Biochemist: The target is a CheW-like domain-containing protein from unclassified Nitrospirota: MAESTFVQDAPAAEEASLGFCTFQIGGEFYGLDIVLVQEVIRSQKVFPVPTTPPYVLGVINLRGTIIPIVDIKRVLMQTPWRETPDTRLLILQQDQTLVGWAVDAVGDIAWLPVSRVEPFQTRRDEPGFKYVDRIGKVSEQTALALVDGPRLIADLRIRG

The starting minibinder is: MKSFEEVMREFIKIMRRARIEGGPEITDREFDAFKKYLERLFEEDGNDDEPINKESVRKAMIFLAQMKPKEEN

Here is the predicted structure of the unmutated complex.
């Protein structure tokens, strides 16, 4: 919880800043580039679709728009996701496709100067960090694991 | 009129073909099968008040057909 209190104000308008939607998976704090996030909604009934892999929860009908929902906890930590009252769906746009991520909780938007966003060497075999390519330093003691959303989704696809 | 089971069975065949071929274009028949499946699901849940956006159905089907199978180990 400490990270949300450390990002209380956006940086000054004259300083280059990056915005991140913050969220929790498995007690860990993550960030996703805010430009990818179209909408954050409360959990809805997710309708399973036969033949899809276990990391696909199914689809939702959001005001007539059909959106697939990914079990991001299973993708990141190889642990099944479990819905709670805090569950949120992050509706993302990647290319021309909408996709939802089921996450354990959503926090405040973190606005960080570019100088506080540093590259992170991803270890493919380390749970929770497989798709983390940057670290956002909220304070000297608090950091966000920044997910490469486009790479995560692309890596889930069957390549032709 | 096709039963729900027939609609689901036809959809399963389409998804398996798309995975094997690496994501071919969606035919009108394949799109219709998926759309009918979704409509039946929403009707059974009582969530059928709003018309389904056809383009979103097509994009969702393409996305789902391209997902890697269950990972072994």
């Amino acid at each position: 919880m400490a990270e949300s209190t450390f990002v209380q104000d956006a940086p000054a308008a004259e300083e280059a800043s990056l915005g991140f939607c913050t969220f929790q998976i498995g007690g860990e704090f993550y960030g996703l580039d805010i430009v990818l996030v179209q909408e954050v909604i409360r959990s809805q009934k997710v309708f399973p679709v036969p033949t899809t892999p276990p990391y696909v929860l199914g689809v939702i009908n959001l005001r007539g728009t059909i959106i697939p929902i990914v079990d991001i906890k299973r993708v990141l930590m190889q642990t099944p996701w479990r819905e709670t009252p805090d569950t949120r769906l992050l509706i993302l746009q990647q290319d021309q496709t909408l996709v939802g991520w089921a996450v354990d909780a959503v926090g405040d938007i973190a606005w960080l100067p570019v100088s506080r966003v540093e590259p992170f060497q991803t270890r493919r075999d380390e749970p929770g960090f497989k798709y983390v390519d940057r670290i956002g330093k909220v304070s000297e003691q608090t950091a966000l694991a920044l997910v490469d959303g486009p790479r995560l989704i692309a890596d889930l696809r069957i390549r032709g | 009129m096709k039963s729900f089971e027939e609609v689901m069975r036809e959809f399963i065949k389409i998804m398996r073909r798309a995975r094997i071929e690496g994501g071919p274009e969606i035919t009108d028949r394949e799109f219709d099968a998926f759309k009918k499946y979704l409509e039946r699901l929403f009707e059974e849940d009582g969530n059928d008040d709003e018309p389904i956006n056809k383009e979103s159905v097509r994009k969702a089907m393409i996305f789902l057909a391209q997902m890697k199978p269950k990972e072994e180990n």

Structural biologist: Every structure and binding outcome here is computed from a modeled interface, not measured.

Biochemist: Does F42M/M67L/K70G make the binder stickier?

Structural biologist: Yes, it is predicted to be stickier, and becomes the incumbent. In helix 2, M42 keeps phenylalanine's contacts with target F47, N61 and I66. In the tail, L67 holds target P53, Y55 and L156 but releases V56 and R157, while position 70 stays unengaged. Binder K68 gains a salt bridge to target D155, which may help, though no swap can be credited alone.

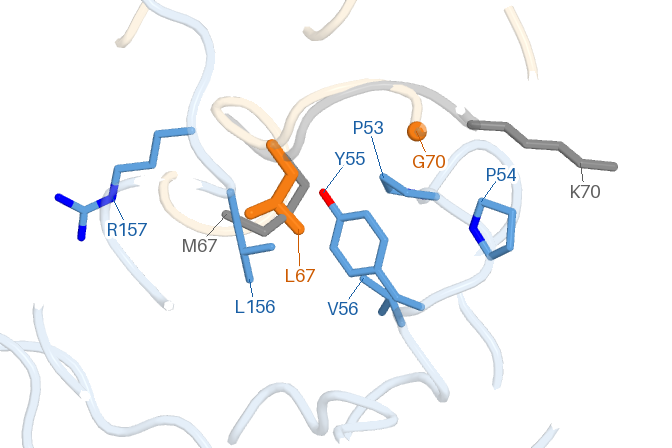
M67L/K70G near target P53, Y55 and L156, with old side chains gray, new ones orange and target residues blue. The close-ups each come from a single predicted structure, whose polar contacts are dashed; the text counts only contacts that most of the models share.

Biochemist: Is it correct that D45Q/N47Y/I52L outperforms the incumbent?

Structural biologist: Correct, as modeled, so it takes over. Q45 trades a salt bridge with target K45 for a hydrogen bond. In the following loop, Y47 lies against target K45 as well as F47, and L52 retains target I66. The tyrosine's broader surface plausibly contributes.

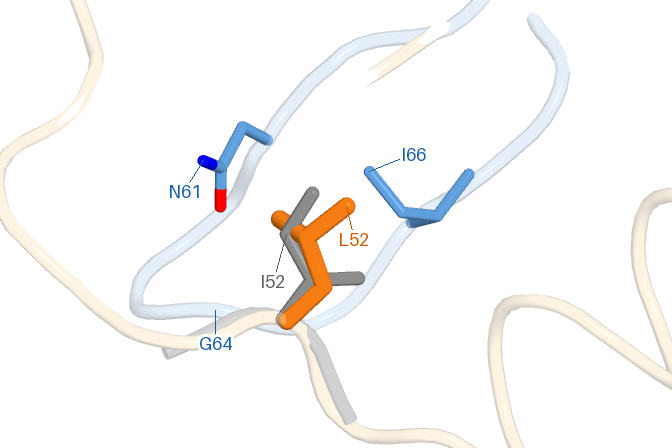
I52L with target N61, G64 and I66.

Biochemist: Does K59S/Q66N/K68P cost us any binding?

Structural biologist: Yes, a loss is predicted. In helix 3, S59 and N66 preserve hydrogen bonds to the target backbone, but serine covers less of target Q96. Binder P68 meets target P53 and I158, giving up lysine's salt bridge and backbone bonds at D155 and L156. Helix 1 also rearranges its contacts, so the cause is unclear.

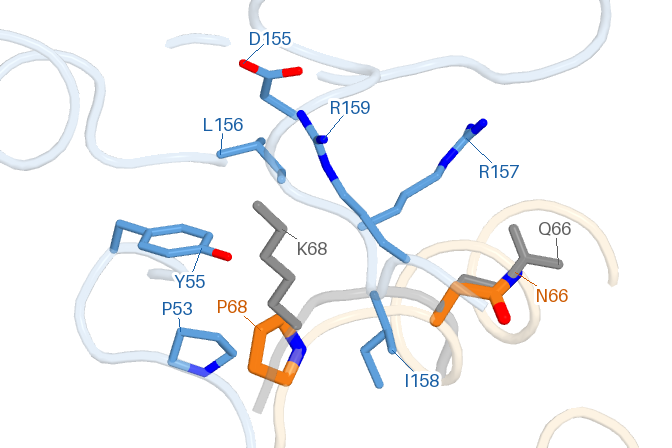
K68P/Q66N with target P53, D155, L156 and I158.

Biochemist: Would M8R/G23L/E71G be a stronger or weaker candidate?

Structural biologist: Neither; it looks equivalent in the model, and the incumbent stays. R8 in helix 1 rests against target P50, which methionine only grazes. Position 23 remains off the interface, and G71 merely brushes target P53 to Y55.

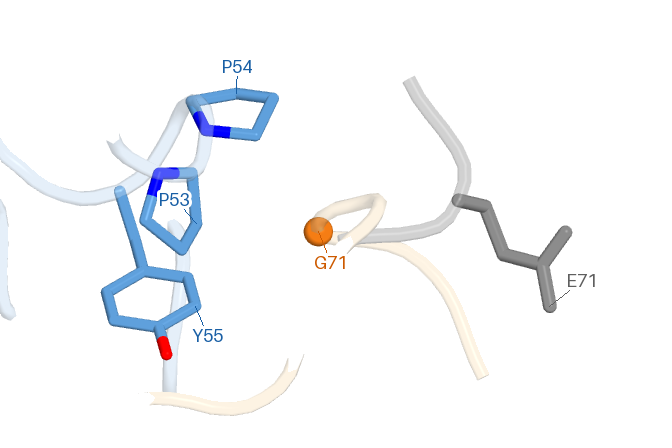
E71G near target P53, P54 and Y55, with the old binder overlaid on the new pose.

Biochemist: Does F11L/F63Y/E72D make it stickier?

Structural biologist: No, it is predicted to be less sticky. L11 keeps target P50 but loses V49. Y63, in helix 3, adds target T97 to P68 and V99, yet its hydroxyl may suit that largely nonpolar patch poorly. Position 72 stays marginal.

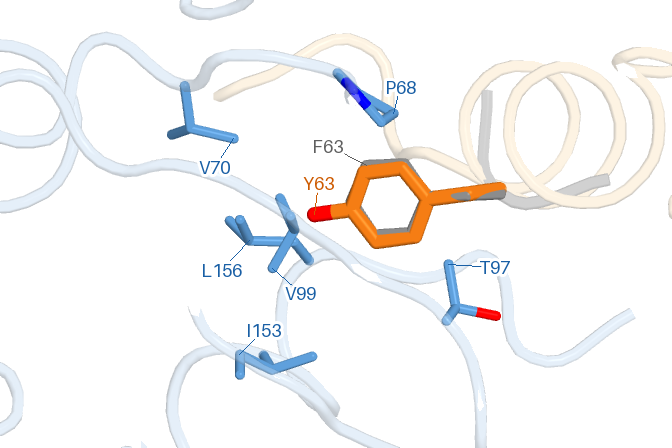
F63Y with target P68, T97 and V99.

Biochemist: Is it correct that M15L/M42L/F63I beats the incumbent?

Structural biologist: Incorrect; it is predicted to underperform badly, with no reliable placement on the target. In the incumbent, M15 hardly reaches the target, whereas M42 covers target F47 and N61, and F63 covers target P68 and V99. Branched replacements may fit those sites poorly, but that is inference.

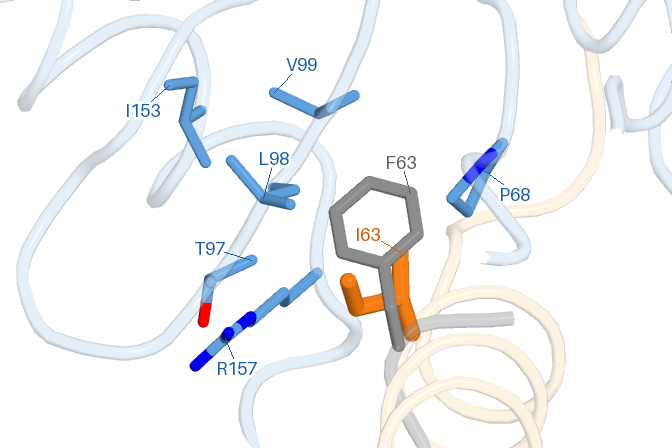
F63I with target P68, T97 and V99.

Biochemist: Does S56R/Q66N/L67H cost us anything?

Structural biologist: Yes, a large predicted loss, and the binder shifts. S56 hydrogen-bonds to the backbone of target I66; bulky arginine forfeits that and reaches target L98. N66 loses the backbone bond to target I158, and the more polar H67 leaves target Y55 and L156. Both polar anchoring and nonpolar cover seem to suffer.

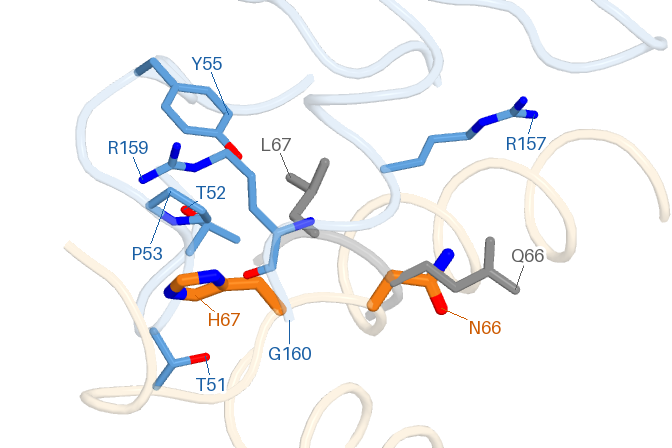
L67H/Q66N with target P53, Y55, R157 and R159.

Biochemist: Is R19K/L52G/F63Y a stronger or weaker candidate?

Structural biologist: Much weaker, the model suggests. K19 drops arginine's contact with target P53, and Y63 keeps phenylalanine's partners. G52 has no side chain to cover target I66, probably exposing that hydrophobic surface and loosening the binder's loop.

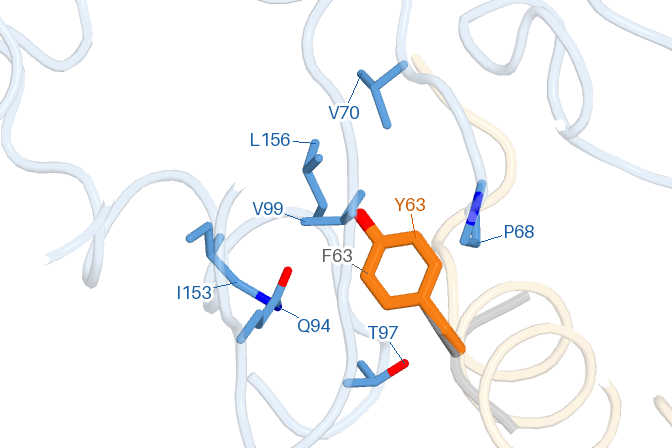
F63Y with target P68 and V99.

Biochemist: Does M42L/A60F/F63M make it stickier?

Structural biologist: No, far less sticky by prediction. L42 loses target N61, and M63 loses target V99. In helix 3, A60 sits against target P68; phenylalanine instead reaches target V49, V59 and I66, and the binder moves. Perhaps that spot has little room.

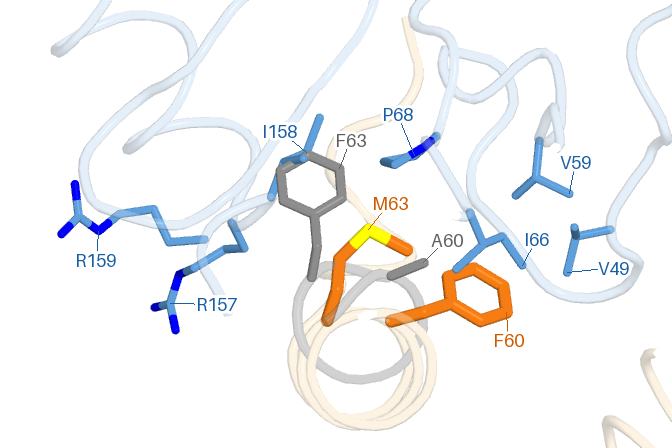
F63M/A60F with target V49, V59, I66 and P68.

Biochemist: Is it correct that M42F/K68P/G70A outperforms the incumbent?

Structural biologist: Correct, by prediction, and it is the new incumbent. The restored F42 adds target I66 to F47 and N61. A70 forms a backbone hydrogen bond with target T51. Binder P68 keeps only target I158, and helix 1 now engages through F4, E5 and M8 in place of F11 and I12. K68P also appears in a losing design, so its value may depend on the accompanying swaps.

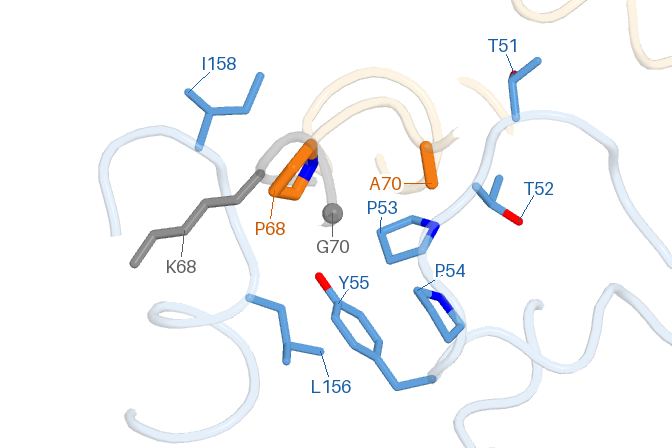
K68P/G70A with target T51, P53 and I158.

Biochemist: Does R19K/N53A/L64A cost us binding?

Structural biologist: Yes, heavily in the model, which finds no convincing complex. R19 is peripheral, and N53 bonds to target G64 through its backbone. L64 in helix 3 nestles among target V49, T52 and P68, so alanine could leave a cavity there.

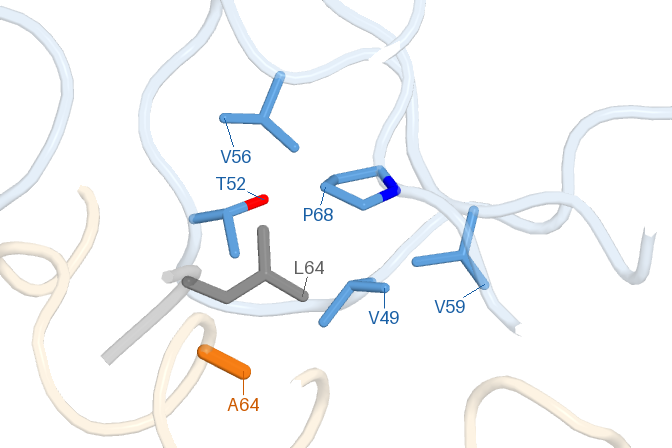
L64A with target V49, T52 and P68.

Biochemist: Would E5N/R16K/L67F be stronger or weaker?

Structural biologist: Far weaker, as computed. N5 leaves target P50, and K16 loses arginine's hydrogen bonds to target T51. F67 extends beyond target P53 and L156 to Y55, V56 and R157, but that wider reach apparently cannot rescue the design.

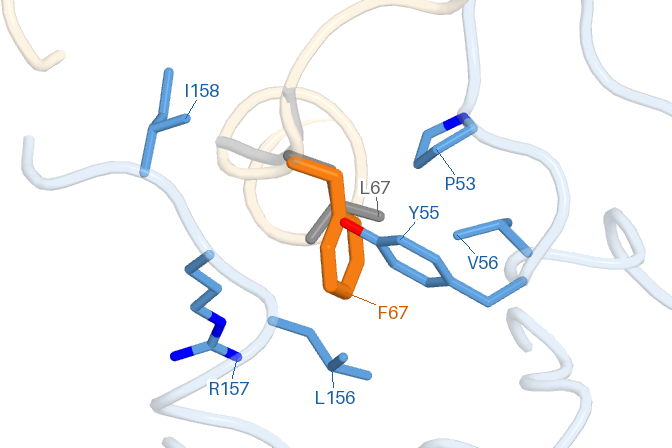
L67F with target P53, Y55, V56, L156 and R157.

Biochemist: Does R9N/A60L/P68T make it stickier?

Structural biologist: No, predicted binding falls sharply. N9 loses target P50. T68 exchanges contact with target I158 for hydrogen bonds to Y55 and L156. L60 adds target V59 to I66 and P68, and the binder moves, as with F60, again suggesting crowding.

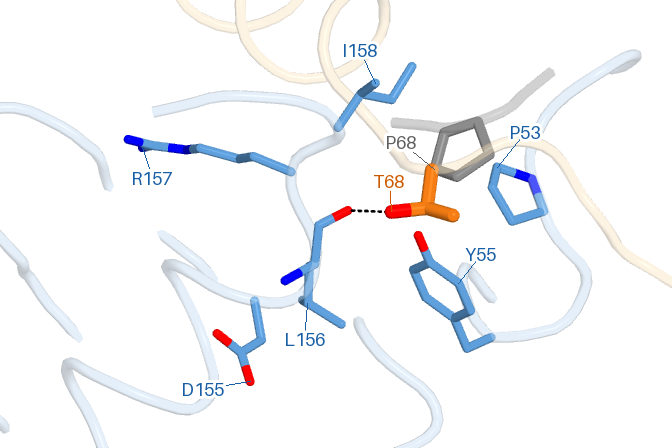
P68T with target Y55, L156 and I158.

Biochemist: Is it correct that F42E/F63Q/L64M beats the incumbent?

Structural biologist: Incorrect; it is modeled as far worse, without a dependable binding mode. Charged and polar groups replace the rings covering target F47 and I66, and target P68 and V99, which is probably costly. Methionine's effect at the L64 site cannot be separated out.

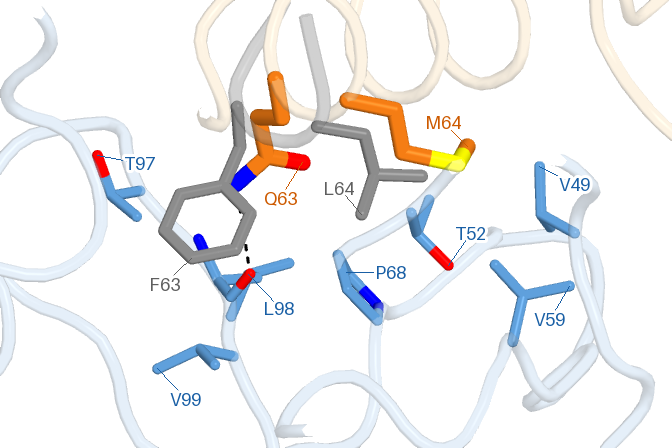
L64M/F63Q with target V49, T52, P68 and V99.

Biochemist: Does I20V/Q45Y/P68M cost us anything?

Structural biologist: Yes, a great deal of predicted binding. Position 20 stays off the interface. Y45 still touches target K45 and F47 but lacks glutamine's hydrogen bond. M68 abandons target I158 for T51 and T52, and helix 1 changes partners. The contacts don't readily explain so large a drop.

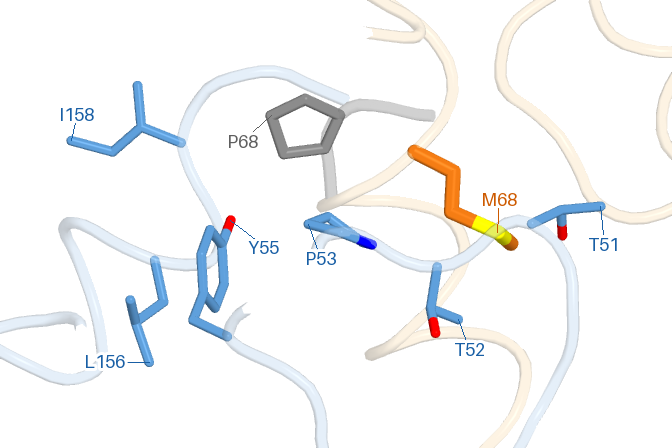
P68M with target T51, T52 and I158.

Biochemist: Would F42I/E44D/N53S be stronger or weaker?

Structural biologist: Much weaker, by prediction. I42 keeps target F47 and N61 but misses I66. Position 44 remains unengaged, and S53 preserves the backbone bond to target G64. The earlier M42 incumbent also misses I66, so side-chain shape or loop stability may matter more.

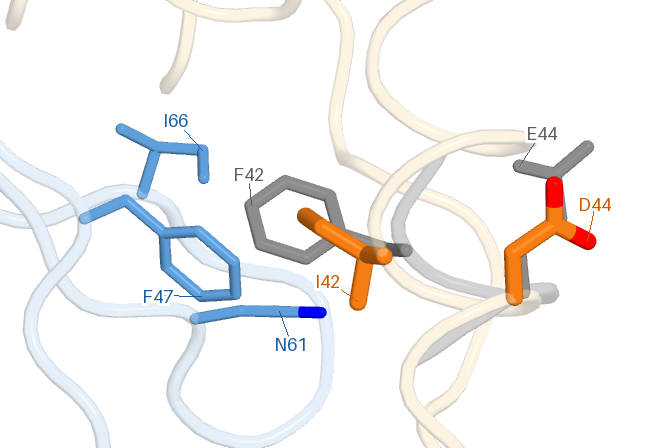
F42I/E44D with target F47, N61 and I66.

Biochemist: Which design is best overall?

Structural biologist: The M42F/K68P/G70A incumbent, with a confident modeled interface and far better predicted binding than the start. Its net swaps are D45Q/N47Y/I52L/M67L/K68P/K70A, giving: MKSFEEVMREFIKIMRRARIEGGPEITDREFDAFKKYLERLFEEQGYDDEPLNKESVRKAMIFLAQLPPAEEN

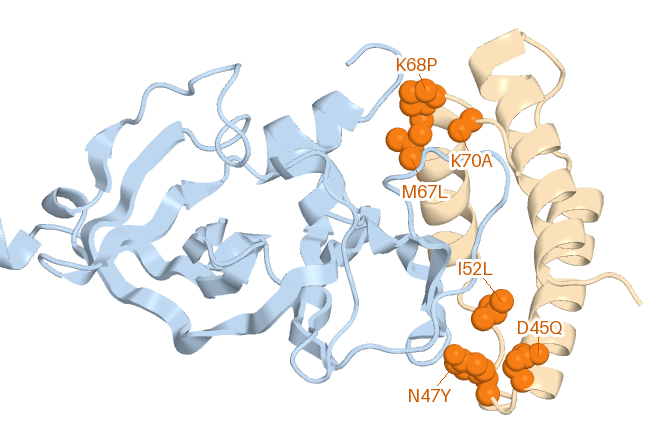
The final complex, target pale blue and binder pale orange, with side chains that differ from the start as orange spheres.

Biochemist: What does this target want from a binder?

Structural biologist: The predictions favor hydrophobic cover, although grouped swaps leave each preference tentative. Binder position 42 suits phenylalanine or methionine over target F47 and N61, and 63 suits phenylalanine over target P68 and V99. Leucines serve at 52 by target I66, at 64 by target V49 and at 67 by target P53 and L156. Binder Y47 adds cover on target F47, while S56 and A60 are best kept small.

Around that core, the models favor hydrogen bonds from binder R16 to target T51, binder Q45 to target K45 and binder Q66 to target I158. They disfavor designs with bulk at binder 56 or 60, truncation at 52 or 64, branched or charged residues at 42, or any tested replacement of F63.